# Mutating a minibinder against a bacterial Post-SET domain-containing protein

Target, a bacterial Post-SET domain-containing protein: MDSEVRFIYLEVFLVLYPSLFGSDPLFPSALDFEVRAKDETAGSGVFTFRSWQQGEVLARMSGHVIDEVRQHTLQISPDQHNFDPYFSGYFLHSCEPNISLDMNTMLVTALSDIPSHSWLYMDYAETEDYLFKSFPCGCATPSCRGWVYGRLQQPEAELSAEQAGYAGMLGDRS

Starting binder: NRRAELLSTPEARKFLAELKDYPKEERQELLNQFYFIQRQKAAEASGDKDYAKEQDNFTEEEVEALLQ

Computed backbone of the complex, before any changes:
């Protein structure tokens, strides 16, 4: 098998993961999703072109598991993080998220009906114990907590909001 | 063993042949991502819902040995 053989993964280039890695029927389709620049504050996020019903599985995440927090990681357990620089590492934060992540099965599920042409939002506090840098939340939802920090980074831990981000954050995708 | 089983498939042989065309400094991460995907497929077939909690990554030396 060499460079002259047509590779089967040309038939599956409609997913966000590089074709080099092969195919999976649940990988995020490029027809359904795009990693897209949003603005200077948020950077890039994951945009969906189609609508989804509450409870519908959007995609399976992939990557590989490492023992540190980096840009584009999502925590699986206290010592293990999935590194995904193609899809899930770009999910934006909202205090009223529209997706849920199961970091054991790696499935992304709609928490509510999602209209077509929407940004996808998770709640970083649902997975991350520590963020490398806390930041002011821009989600503008009624339930907005004002700041985004890891679930083990609490304001009552006697640090100012600006100082709290230094305590445990090793990677930042915001 | 699992590494040998998952990396002896036709798909894995094609991947490994192509991997040799990439810069050496990129090969470790690419192999680890490909291998994780093979583990995901195997886990789905066997019903293993805890596969993502297992860290099994190739070192730089192991990648080089595999590509000899």
């Amino acid at each position: 098998m060499d460079s002259e053989v047509r590779f089967i993964y040309l038939e599956v280039f409609l997913v966000l993961y590089p074709s080099l890695f092969g195919s999976d029927p649940l990988f995020p389709s490029a027809l359904d999703f795009e990693v897209r620049a949003k603005d200077e504050t948020a950077g890039s996020g994951v945009f969906t072109f189609r609508s989804w019903q509450q409870g519908e599985v959007l995609a399976r995440m992939s990557g590989h598991v490492i023992d540190e927090v980096r840009q584009h990681t999502l925590q699986i357990s206290p010592d293990q993080h999935n590194f995904d620089p193609y899809f899930s590492g770009y999910f934006l934060h909202s205090c009223e998220p529209n997706i849920s992540l199961d970091m054991n099965t790696m499935l992304v599920t709609a928490l509510s009906d999602i209209p077509s042409h929407s940004w996808l939002y998770m709640d970083y506090a649902e997975t991350e114990d520590y963020l490398f840098k806390s930041f002011p939340c821009g989600c503008a939802t009624p339930s907005c907590r004002g700041w985004v920090y890891g679930r083990l980074q609490q304001p009552e831990a006697e640090l100012s909001a600006e100082q709290a981000g230094y305590a445990g954050m090793l990677g930042d995708r915001s | 063993n699992r590494r040998a089983e998952l990396l002896s498939t036709p798909e894995a042989r094609k991947f490994l042949a192509e991997l040799k065309d990439y810069p050496k400094e990129e090969r470790q991460e690419l192999l680890n991502q490909f291998y994780f995907i093979q583990r995901q497929k195997a886990a789905e077939a066997s019903g293993d819902k805890d596969y993502a909690k297992e860290q099994d990554n190739f070192t730089e030396e192991e990648v080089e040995a595999l590509l000899q």

All structures and outcomes described here were computed with a structural model, and none was verified by experiment.

1. The first design carried E18F. Glu18, in the binder's second helix, only grazed target Leu20. The predicted effect was strongly negative, and the mutation was dropped. The model could not place the variant reliably, so its contacts were unknown. A large aromatic ring may have fitted poorly at this edge of the interface.

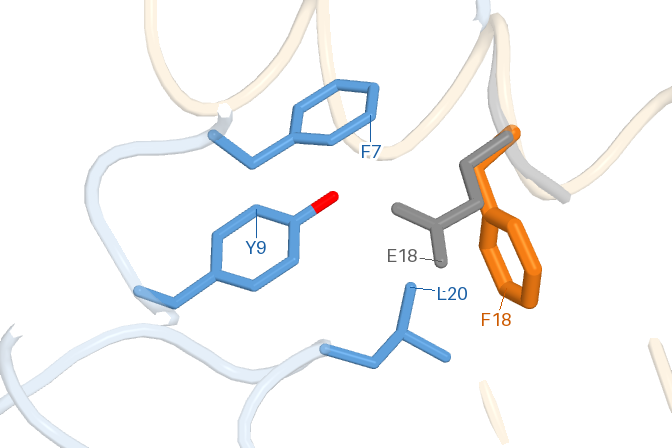
E18F, overlaid on the earlier pose near target Phe7, Tyr9 and Leu20, with the old side chain gray, the new one orange and target residues blue. Throughout, dashed lines are the polar contacts of just the one model drawn; the text goes by what most predictions agree on, which may be fewer bonds.

2. N57R changed a binder loop residue that hydrogen-bonded to the backbone of target Val65. The mutation was expected to hurt badly, and Asn57 stayed. No dependable bound arrangement emerged. A short amide can meet a strand's backbone at close range, which the long, charged arginine perhaps could not do.

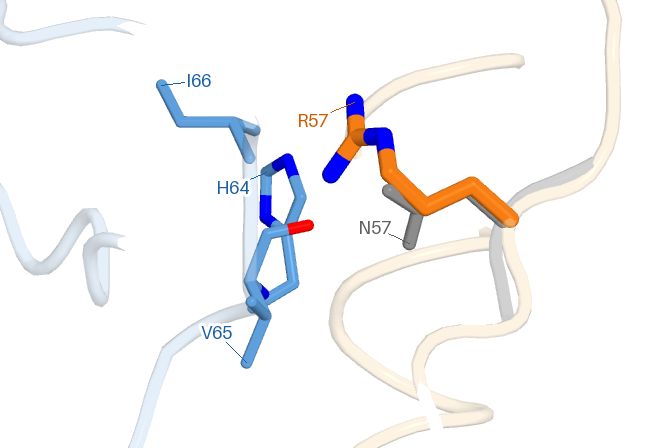
N57R, overlaid on the earlier pose near target His64, Val65 and Ile66.

3. E29R reversed a charge in the binder's third helix, where Glu29 lay against target His64 and Phe83. This design was a much poorer predicted binder and was set aside. Its position on the target was uncertain. Target Arg70 was in the vicinity, so repulsion between positive charges was one possible cause.

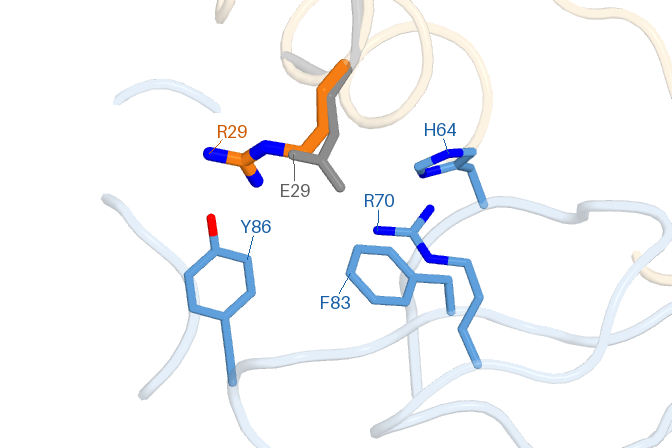
E29R, overlaid on the earlier pose near target His64, Arg70, Phe83 and Tyr86.

4. F15Y added a hydroxyl to Phe15, which reached from the binder's second helix to target Leu20 and Phe21. The predicted effect was large and negative, so the starting sequence remained the best design so far. The model found no convincing way to dock the variant. A polar group is costly to bury without a partner, and these nonpolar side chains probably offered none.

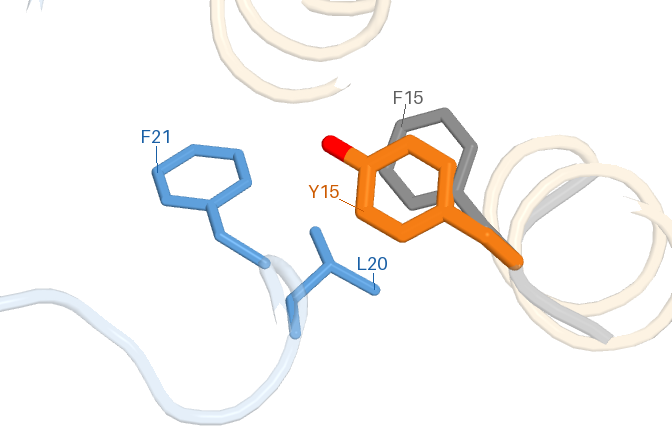
F15Y, overlaid on the earlier pose near target Leu20 and Phe21.

5. F34V replaced a ring in the binder's third helix that rested on target Phe21. It was expected to hurt severely and was not kept. Val34 still touched Phe21, and binder Gln33 gained a hydrogen bond to target Tyr86, but binder Phe15 lost contact with Phe21. The bulk at position 34 may have supported the whole nonpolar cluster, and valine also favors helices less.

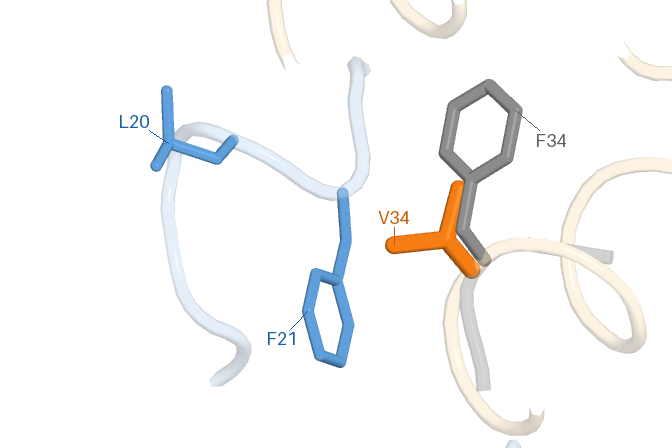
F34V, with target Leu20 and Phe21.

6. K53F altered the binder's loop, where Lys53 hydrogen-bonded to target Gln80 through its own backbone. The result was a better predicted binder and became the best design so far. Phe53 kept that bond and settled against target Ile76, Asn104 and Met106. Filling this largely nonpolar patch probably accounted for the gain. Elsewhere, binder Gln40 lost its hydrogen bonds to target Met61 and Ser62, while binder Glu44 was no longer close to the like charge of target Asp24.

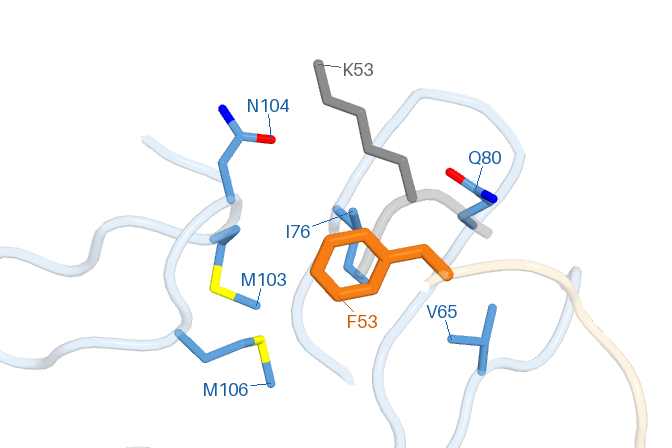
K53F, with target Val65, Ile76, Gln80, Asn104 and Met106.

7. F34W enlarged the binder ring that lay on target Phe21. The predicted effect was about neutral, and Phe34 was retained. Tryptophan made the same contact, and binder Glu29 picked up a hydrogen bond to target His64. Together with the valine result, this suggested that the position needed a large side chain but gained nothing from exceeding phenylalanine.

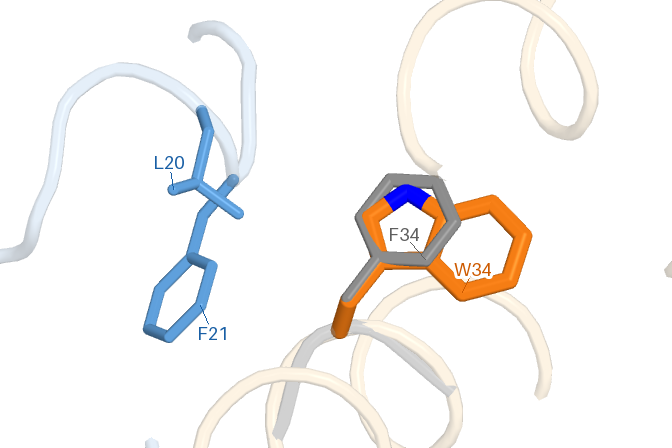
F34W, with target Leu20 and Phe21.

8. E11A shortened Glu11, a residue of the binder's second helix that brushed target Phe21 and Gly22. Little change in binding was expected, and the mutation was not adopted. Ala11 had no lasting contact with the target. The glutamate had apparently contributed little from this peripheral position.

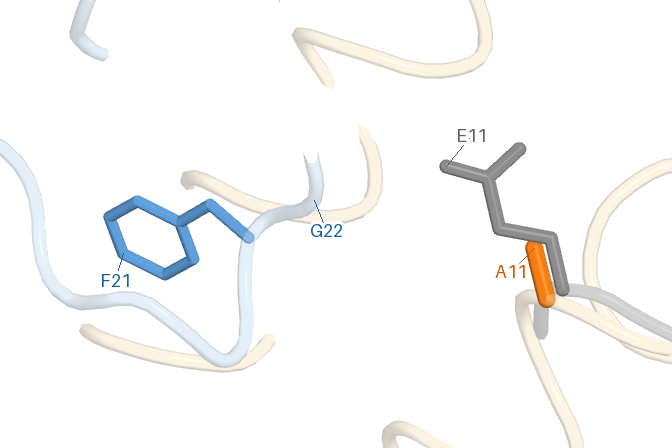
E11A, with target Phe21 and Gly22.

9. Q33H lay in the binder's third helix, where Gln33 touched target Phe21, Gly63 and Tyr86. The mutation was expected to help, and it joined K53F in the best design so far. His33 preserved those contacts, added target Tyr17 and Ser62, and hydrogen-bonded to Ser62 and the backbone of Gly63. Histidine probably suited this mixed pocket because its flat ring could lie among aromatic side chains while its nitrogens met polar groups.

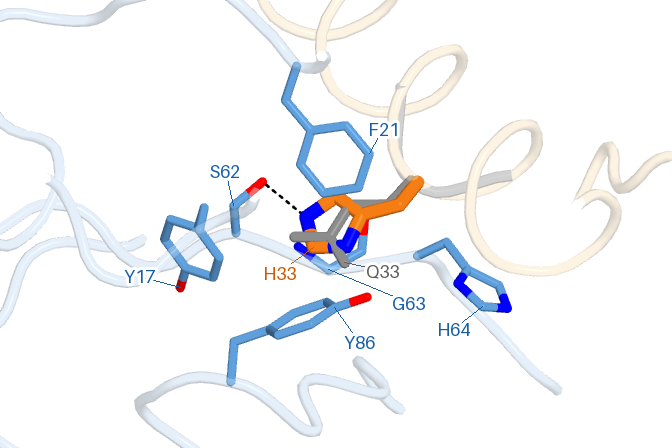
Q33H, with target Tyr17, Phe21, Ser62, Gly63 and Tyr86.

10. I37V removed one carbon from Ile37, which sat in the binder's third helix against target Phe21 and Phe27. The predicted effect was negative, so isoleucine stayed. Val37 only skimmed those rings and target Ser62, and binder Phe15 again lost contact with Phe21. Valine seemed too short to keep the cluster tight.

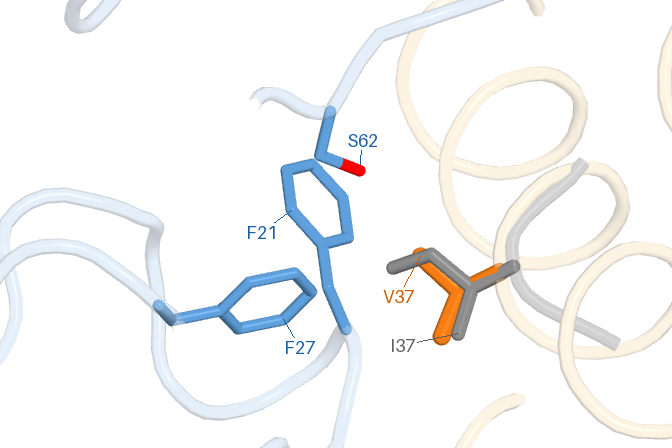
I37V, with target Phe21, Phe27 and Ser62.

11. L30R substituted arginine for Leu30, another residue of the binder's third helix in contact with target Phe21. A far poorer predicted binder resulted, and it was discarded. The model gave no trustworthy complex to inspect. Most likely the nonpolar surroundings of Phe21 could not accommodate a charge.

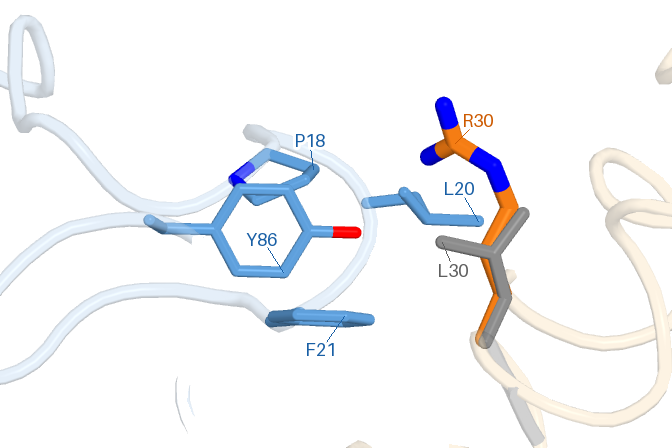
L30R, overlaid on the earlier pose near target Pro18, Leu20, Phe21 and Tyr86.

12. F15E put an acid in place of the binder ring that touched target Leu20 and Phe21. The mutation was expected to hurt greatly and was rejected. Glu15 made only glancing contact with target Ser19 and Leu20. As with tyrosine, the likely trouble was a polar group facing a nonpolar surface, this time with a full charge.

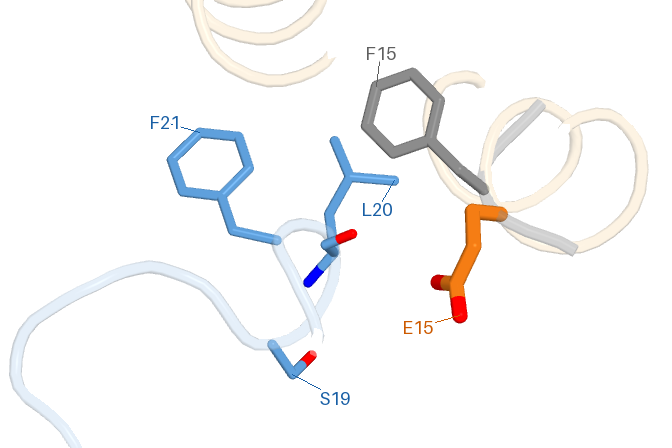
F15E, with target Ser19, Leu20 and Phe21.

13. Q55Y changed a binder loop residue that ran along target Val65, Ile66 and Asp67. Predicted binding was essentially unchanged, and Gln55 remained. Tyr55 touched the same residues. With no new partner for the ring, this stretch of the target apparently accepted either side chain.

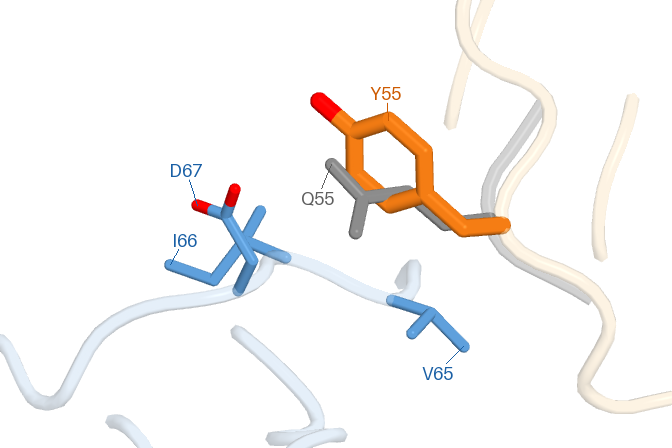
Q55Y, with target Val65, Ile66 and Asp67.

14. F36S replaced Phe36, which extended from the binder's third helix over target Gly63, His64, Val65 and Met106. The predicted effect was positive, and this became the best design so far. Ser36 stayed against His64 and hydrogen-bonded to the backbone of Gly63. Binder Glu29 traded its packing against His64 for a hydrogen bond, and binder Gln55 gained a hydrogen bond to the backbone of target Asp79. Serine may have satisfied an exposed backbone group while relieving crowding near Met106, which binder Phe53 also contacted.

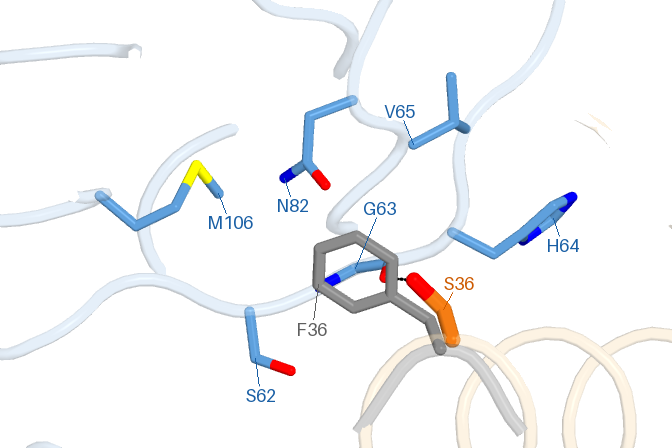
F36S, with target Gly63, His64, Val65 and Met106.

15. K41R exchanged one positive side chain for another in the binder's third helix, where Lys41 now only just reached target Ser23. It was expected neither to help nor to hurt appreciably, and it was left out. Arg41 formed a hydrogen bond to the backbone of Ser23. Such a bond at the rim may have been worth little, since water can supply the same interaction.

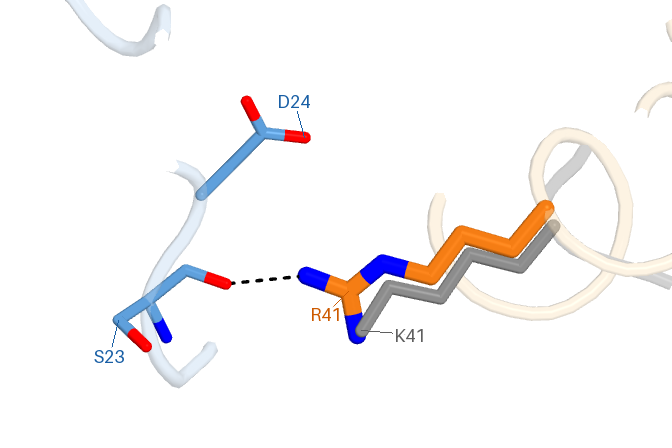
K41R, with target Ser23 and Asp24.

16. F15A cut the binder's Phe15, still lying on target Leu20 and Phe21, back to a methyl group. The design was about as good a predicted binder as the best design so far, which kept Phe15. Ala15 scarcely reached Leu20, but binder Leu30 now touched that residue and binder Glu18 hydrogen-bonded to its backbone. Contact with target His64 also shifted, with binder Glu29 gaining packing and Ser36 losing it. The ring thus appeared dispensable in this background, perhaps because neighbors compensated. That suggested tyrosine and glutamate had suffered mainly from the polar groups they introduced.

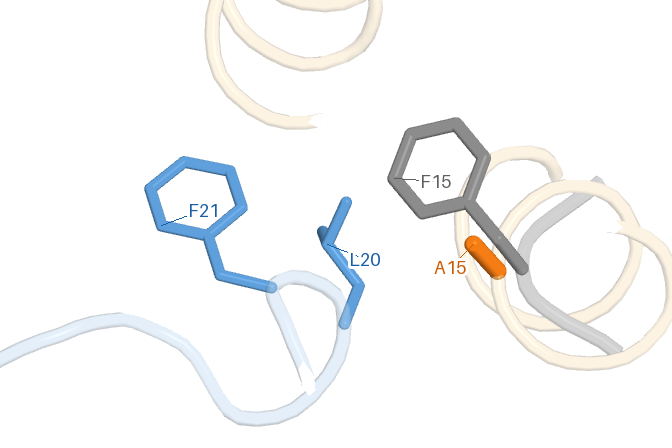
F15A, with target Leu20 and Phe21.

17. L19I moved the branch point of Leu19, a residue in the binder's second helix with marginal contact to target Leu20. The predicted effect was sharply negative, and leucine was kept. Ile19 touched Leu20 just as lightly, so local contacts did not explain the result. Farther away, binder Phe53 lost target Val65 and Met106, and binder Gln55 lost Val65. Binder Asp56 engaged target His64 and Val65, and binder Glu44 formed a salt bridge with target Arg60. Branching next to the backbone may have disturbed the binder's own helical packing and changed how it sat.

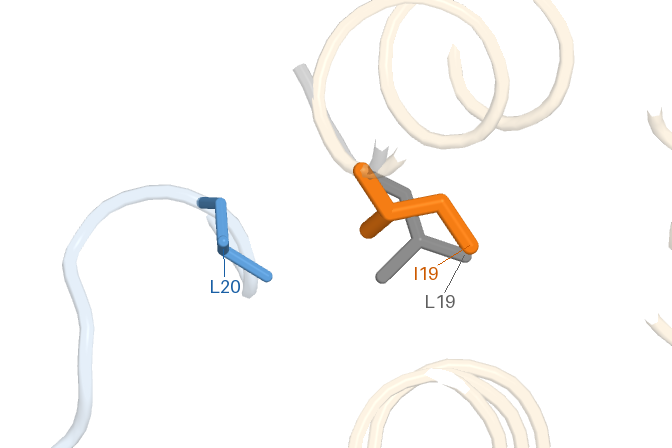
L19I, with target Leu20.

18. F53H placed a smaller, polar ring in the binder's loop, where Phe53 contacted target Val65, Ile76, Asn104 and Met106 and made a backbone hydrogen bond to Gln80. The mutation was expected to hurt and was not carried forward. His53 retained only a faint contact with Gln80. Binder Gln55 left target Val65 and Ile66, and binder Glu29 lost its hydrogen bond to target His64, while binder Asp56 moved onto His64 and Val65. Like the original lysine, histidine was probably too polar to anchor the loop in this patch.

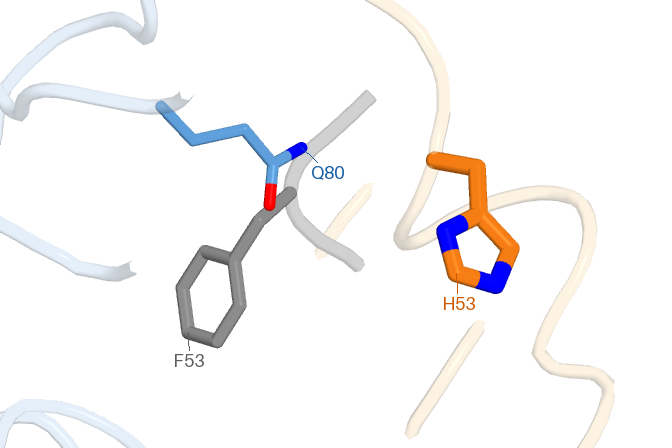
F53H, with target Gln80 and the previous binder overlaid on the new pose.

The best design overall carried Q33H+F36S+K53F. It was a far better predicted binder than the starting sequence, and its interface was modelled with confidence.

Final binder: NRRAELLSTPEARKFLAELKDYPKEERQELLNHFYSIQRQKAAEASGDKDYAFEQDNFTEEEVEALLQ

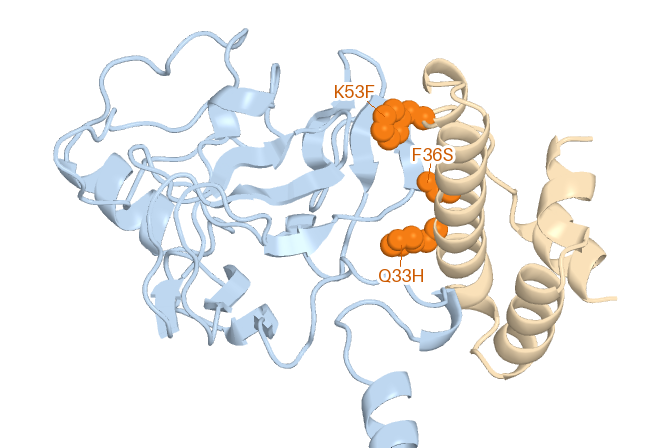
The final complex, with the target pale blue, the binder pale orange and the side chains changed by Q33H+F36S+K53F as orange spheres.

Taken together, the predictions favored a close nonpolar cover over target Leu20 and Phe21. On the binder, this meant leucine over arginine at 30, a large aromatic at 34 and isoleucine over valine at 37. Position 15 accepted phenylalanine or alanine, but neither a hydroxyl-bearing ring nor an acid.

Around target Ser62, Gly63 and His64, the predictions favored compact hydrogen-bonding side chains, namely histidine at binder position 33 and serine at 36. At the patch formed by target Val65, Ile76 and Met106, they preferred phenylalanine at binder position 53 to lysine or histidine. Binder Glu29 and Asn57 completed the polar contacts to target His64 and Val65, and arginine was strongly disfavored at both positions.

The substitutions tried at binder positions 11, 41 and 55 made little predicted difference. Light contact did not guarantee such freedom, however, since the predictions also argued strongly against phenylalanine at 18 and isoleucine at 19.